User: A phenylalanine on a helix sits at the heart of this site on an Acinetobacter NlpC/P60 domain-containing protein. How does my nanobody meet it?

Target: MSIDNLLDRTWSNEYTCNEFAIEAWMQITGEDIAKRLQDSLNGQKPFKKLRKQKSPCIVYMTNNDRSSTHVGLFYCDKLLHLTPCGVQFIPLEFMQNHFKEVRFYK

Starting nanobody: QVQLVESGGGLVQAGGSLRLSCAASGSKREFTMMGWYRQAPGKQRELVAAIYTNGKTKYGDFVKGRFTISRGNAKNTVYLQMNSLSVEDTAVYYCAAGEMENIGFIKIYWGQGTQVTVSS

Reply: Every structure and binding effect here is inferred by computation, not observed. Numbering runs sequentially along each chain, not by an antibody scheme. Target Phe94 is surrounded by the binder's Met33 in CDR1, framework Tyr37, and Ile106 and Ile108 in CDR3.

User: Binder Gly104 in CDR3 grazes target His81, Thr83, Gln88 and Met95. Should I worry about G104P?

Reply: Yes, binding is predicted to worsen, so the start remains the running best. No reliable pose emerges; proline may forbid a backbone shape that glycine allows.

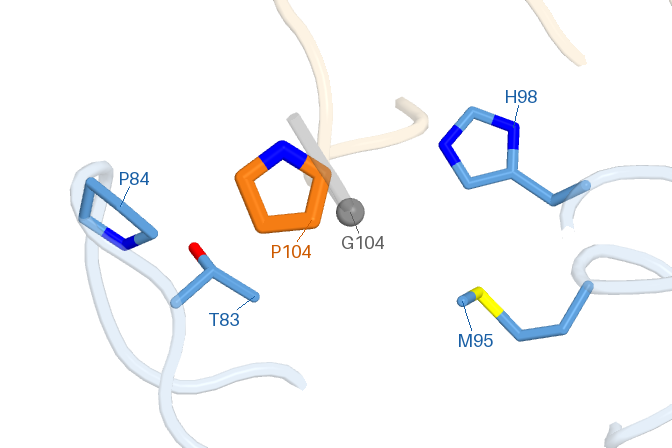
G104P laid onto the earlier pose near target Thr83, Pro84, Met95 and His98, with the old side chain gray, the new orange and target residues blue. Only one of the repeated predictions is pictured each time, with dashes for its possible hydrogen bonds; the text follows the consensus of the predictions, so the two can differ.

User: Binder Gly98 in CDR3 brushes target Phe94. Assuming G98S, does predicted binding drop?

Reply: Yes, it's predicted to drop, and glycine stays. The binder's placement becomes uncertain, perhaps because there is little room beside the ring.

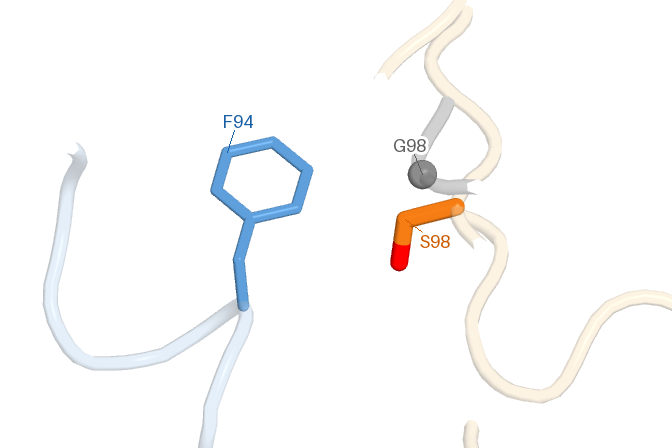
G98S beside target Phe94.

User: Binder Ile106 hydrogen-bonds through its backbone to target Gln88 and contacts Ile90, Phe94, Met95 and His98. How does I106V affect recognition?

Reply: Predicted recognition improves, making this the running best. Valine keeps the backbone bond and the Phe94 and His98 contacts, while binder Lys58 leaves target Glu93. A smaller branched side chain may fit more easily, though the contacts don't explain the gain.

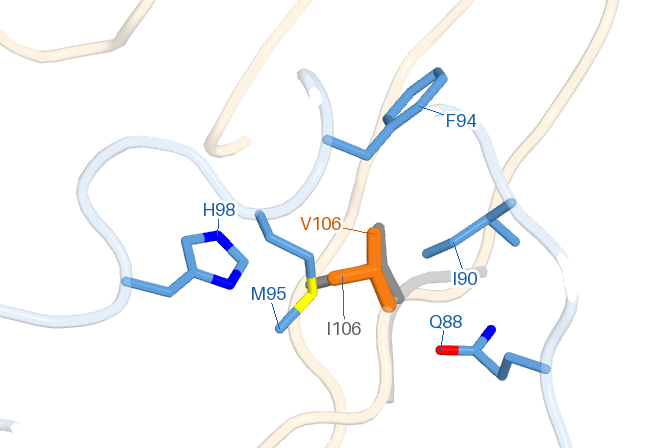
I106V among target Gln88, Ile90, Phe94, Met95 and His98.

User: Binder Ile108 rests against target Ile90 and Phe94. Might I108L wreck binding?

Reply: Yes, binding is predicted to worsen sharply, so isoleucine stays. No convincing pose forms, suggesting that this hydrophobic patch is sensitive to where the side chain branches.

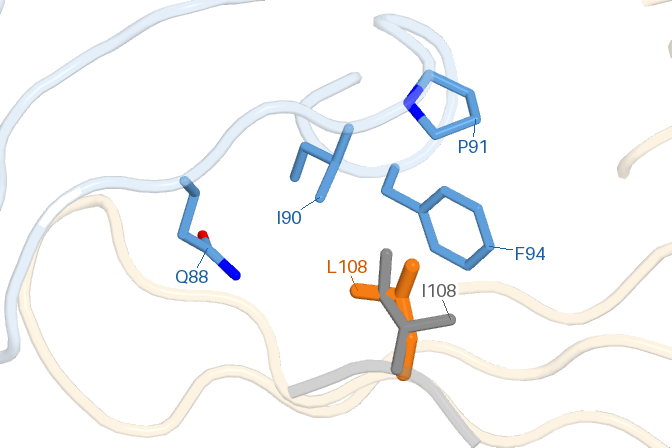
I108L near target Gln88, Ile90, Pro91 and Phe94.

User: Binder Phe105 in CDR3 lies against target Thr83, Cys85 and Gln88. With F105V, is binding expected to fall?

Reply: Yes, it's expected to fall steeply, and the change is dropped. The pose is uncertain; valine probably cannot span the surface the ring covers.

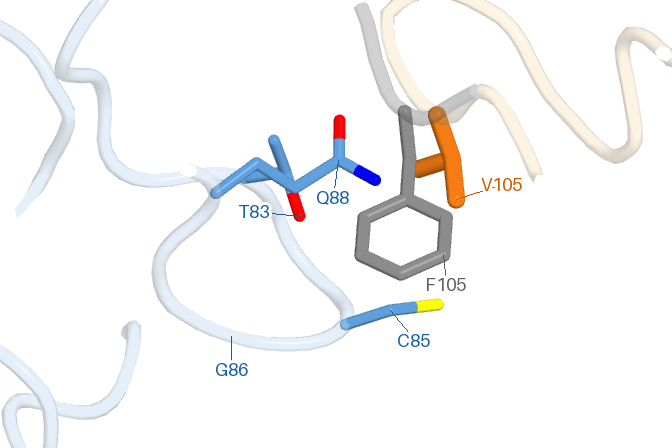
F105V near target Thr83, Cys85, Gly86 and Gln88.

User: Binder Ile103 in CDR3 contacts target Phe99. I wonder what I103G does to recognition.

Reply: Modelled recognition improves, giving a new running best. Glycine only skims target Thr83 and Pro84, but binder Val106 gains target Ile90, and binder Lys58 regains target Glu93 and hydrogen-bonds to Gln96. A more flexible loop may let the binder settle better.

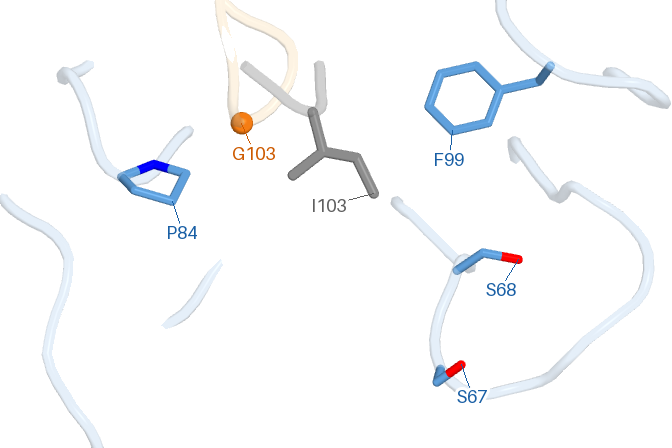
I103G near target Ser67, Ser68, Pro84 and Phe99.

User: Binder Met33 leans on target Phe94. Should M33F worry me?

Reply: Yes, predicted binding is much worse, so methionine stays. There is no dependable pose; a rigid ring may crowd a spot that a flexible chain fits.

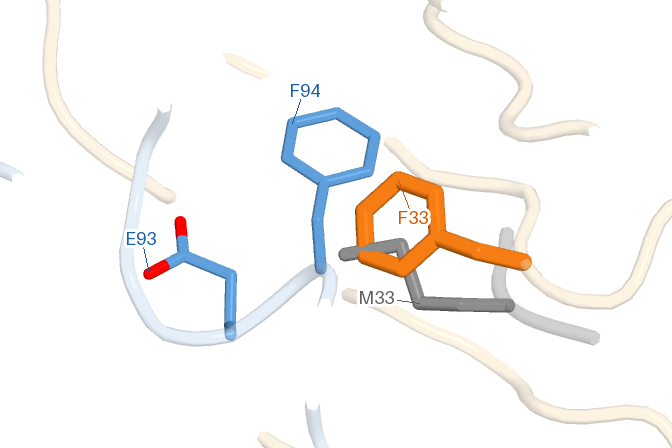
M33F beside target Glu93 and Phe94.

User: In the binder's CDR3, Ala97 grazes target Phe94, and Phe105 now contacts target Cys85 and Gln88. Assume A97K/F105L. Does predicted binding drop?

Reply: Yes, it's predicted to drop a long way, and neither change is kept. The binder has no clear placement. Burying lysine's charge or losing the ring could be responsible, but this round cannot separate them.

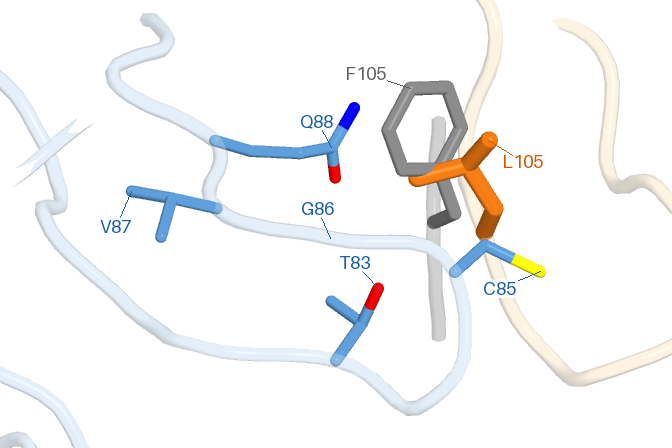
F105L near target Thr83, Cys85, Gly86, Val87 and Gln88.

User: Binder Met100 in CDR3 touches target His98, while binder Phe105 still meets target Cys85 and Gln88. How does M100Y/F105Y affect recognition?

Reply: Recognition is predicted to improve, and both join the running best. Tyr100 keeps the His98 contact, and Tyr105 covers target Thr83 as well as Cys85 and Gln88. A hydroxyl-bearing ring may suit that partly polar patch, but neither change earns the credit alone.

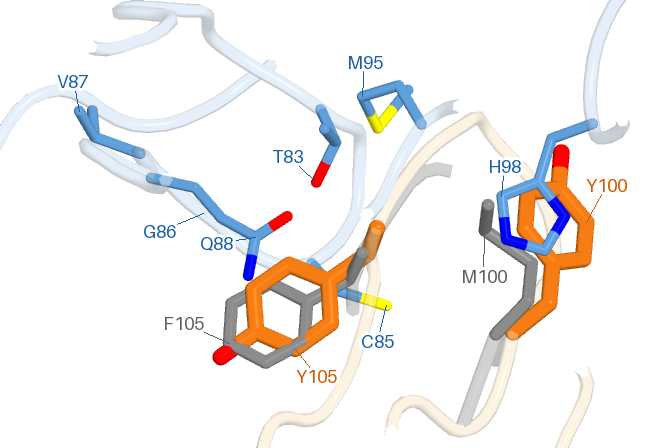
M100Y/F105Y near target Thr83, Cys85, Gln88, Met95 and His98.

User: Binder Met33 still touches target Phe94. Should I fear M33F on this background?

Reply: Yes, binding is expected to worsen greatly, and Met33 remains. The pose is again unresolved, plausibly from the same crowding.

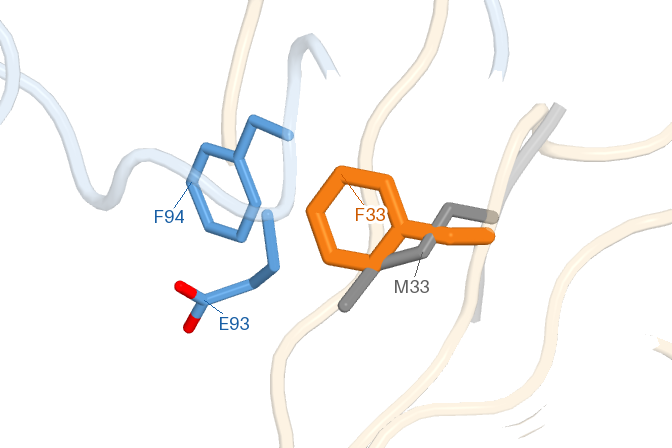
M33F with target Glu93 and Phe94.

User: Binder Gly98 only just reaches target Phe94. Suppose G98V goes in. Is binding predicted to fall?

Reply: Yes, it's predicted to fall sharply, so glycine stays. Valine presses on Phe94, but binder Tyr37 loses target Pro91 and binder Leu47 loses target Glu93. Together with serine's result, this suggests that bulk here pushes the framework away.

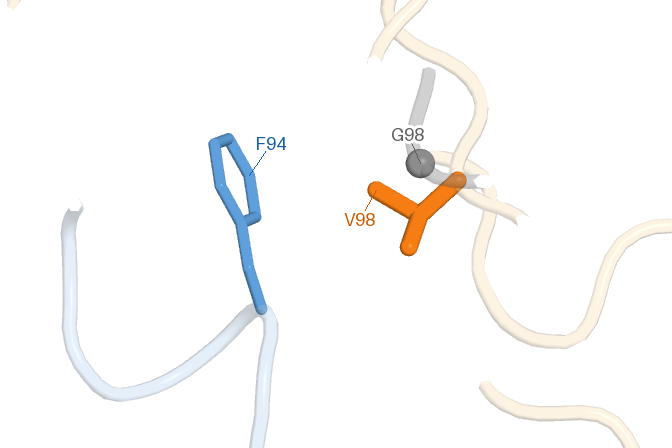
G98V beside target Phe94.

User: Binder Tyr100 rests on target His98. Can you help me understand the effect of Y100N?

Reply: Computed recognition improves, and this becomes the running best. Asparagine both touches and hydrogen-bonds to His98, which also bonds to the backbone of binder Glu101. Binder Tyr37 gains packing against target Glu93, while binder Tyr52 loses target Asn97. A short amide probably makes a better polar partner for the histidine.

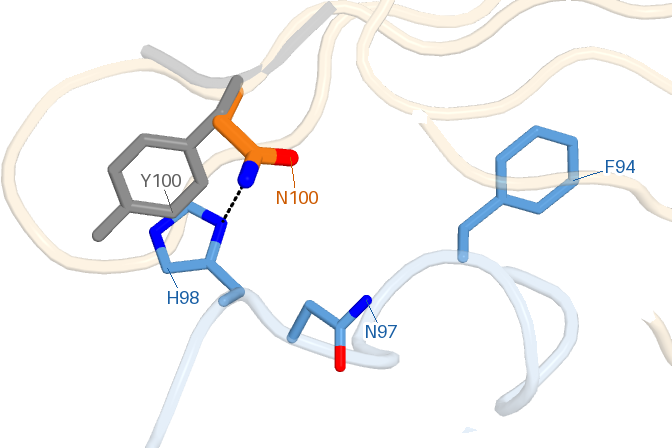
Y100N near target Phe94, Asn97 and His98.

User: Binder Tyr105 covers target Thr83, Cys85 and Gln88. I'm worried about Y105I. Should I be?

Reply: Yes, binding is predicted to be far worse, so tyrosine stays. As with valine, no trustworthy pose appears, suggesting that this surface needs a flat ring more than mere hydrophobicity.

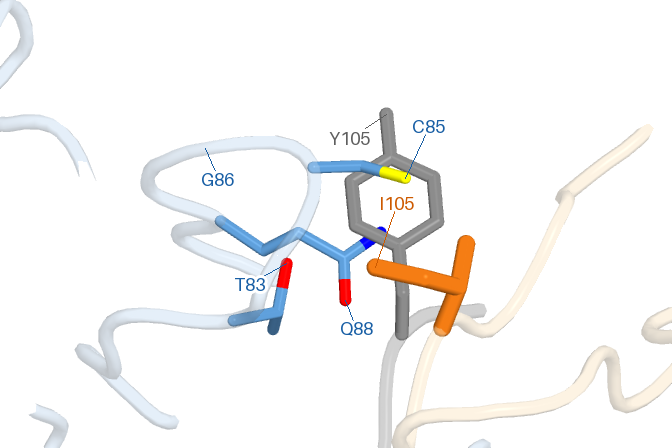
Y105I near target Thr83, Cys85, Gly86 and Gln88.

User: Binder Glu99 in CDR3 makes no lasting target contact. Assuming E99L, does predicted binding drop?

Reply: No, it's predicted to rise, and the change enters the running best. Leucine has no consistent target contact either. Packing against target Glu93 is gained by binder Lys58 and lost by binder Tyr37. Removing a charge may alter the loop, but the contacts leave the gain unexplained.

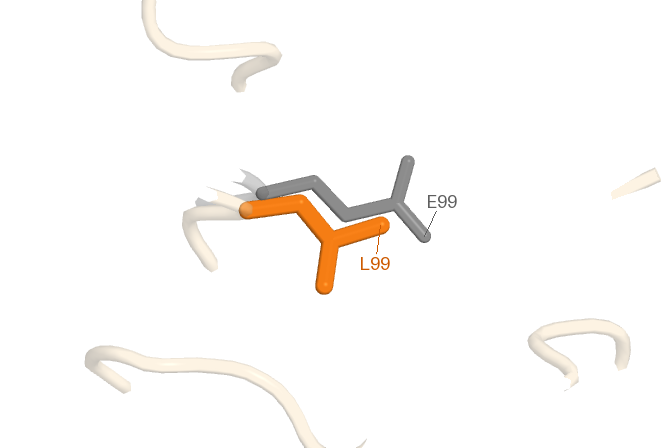
E99L, with no target residue close enough to draw.

User: Binder Asn100 touches and hydrogen-bonds to target His98. What does N100Y do to recognition now?

Reply: Predicted recognition suffers, so asparagine stays. Tyrosine keeps the contact but loses the hydrogen bond, supporting the idea that this bond matters.

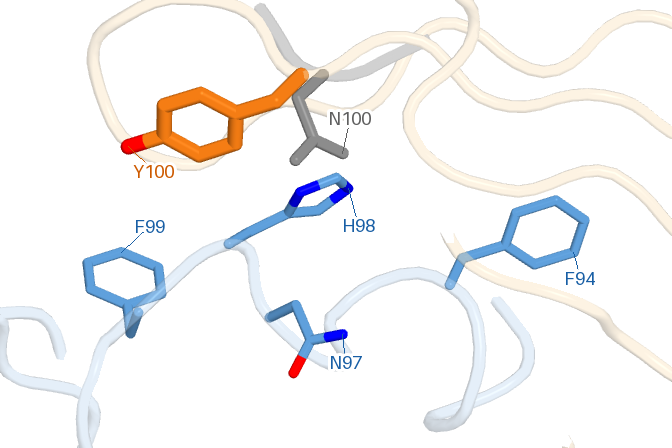
N100Y near target Phe94, Asn97, His98 and Phe99.

User: Binder Met33 still sits against target Phe94. Could M33F hurt binding in this round?

Reply: Yes, predicted binding worsens greatly, and methionine is kept. No settled pose emerges, so the CDR3 changes apparently make no room for the ring.

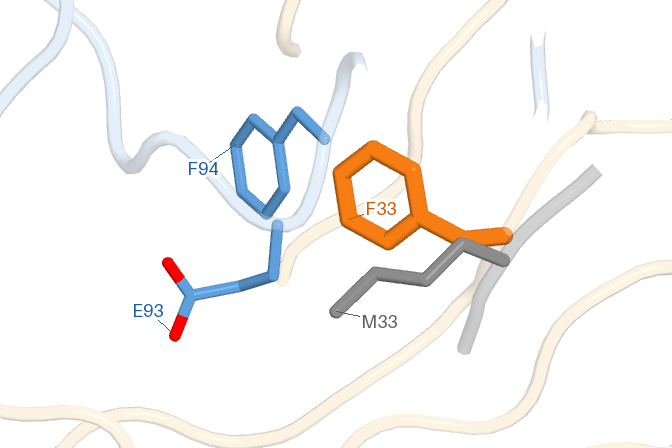
M33F next to target Glu93 and Phe94.

User: Which design comes out best, and what does this target want?

Reply: The best carries E99L/M100N/I103G/F105Y/I106V. It is predicted to bind far better than the start, with a confidently modelled interface.

Final nanobody: QVQLVESGGGLVQAGGSLRLSCAASGSKREFTMMGWYRQAPGKQRELVAAIYTNGKTKYGDFVKGRFTISRGNAKNTVYLQMNSLSVEDTAVYYCAAGLNENGGYVKIYWGQGTQVTVSS

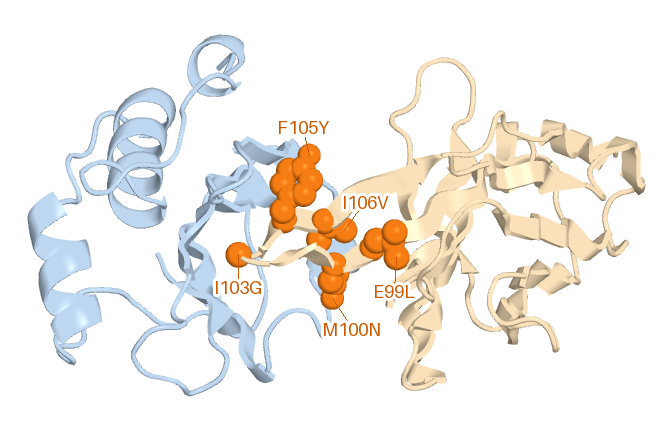
The whole final complex, with the target pale blue, the binder pale orange and side chains that differ from the start as orange spheres.

The predictions favor a closely fitted hydrophobic collar around target Phe94: the binder's flexible Met33, aromatic Tyr37, and beta-branched Val106 and Ile108. They favor a ring at binder position 105 against target Thr83, Cys85 and Gln88, with the Val106 backbone bonded to Gln88.

At the polar edge, they favor binder Asn100 hydrogen-bonding to target His98, alongside the backbones of binder Glu101 and Gly104. Binder Tyr37 and Tyr52 bond to target Glu93, and binder Asn54 to target Asn97. Binder Leu99 and Gly103 are preferred too, probably for indirect reasons.

On the binder, the predictions disfavor phenylalanine at 33, added bulk at 98, proline at 104, branched aliphatic side chains at 105 and leucine at 108.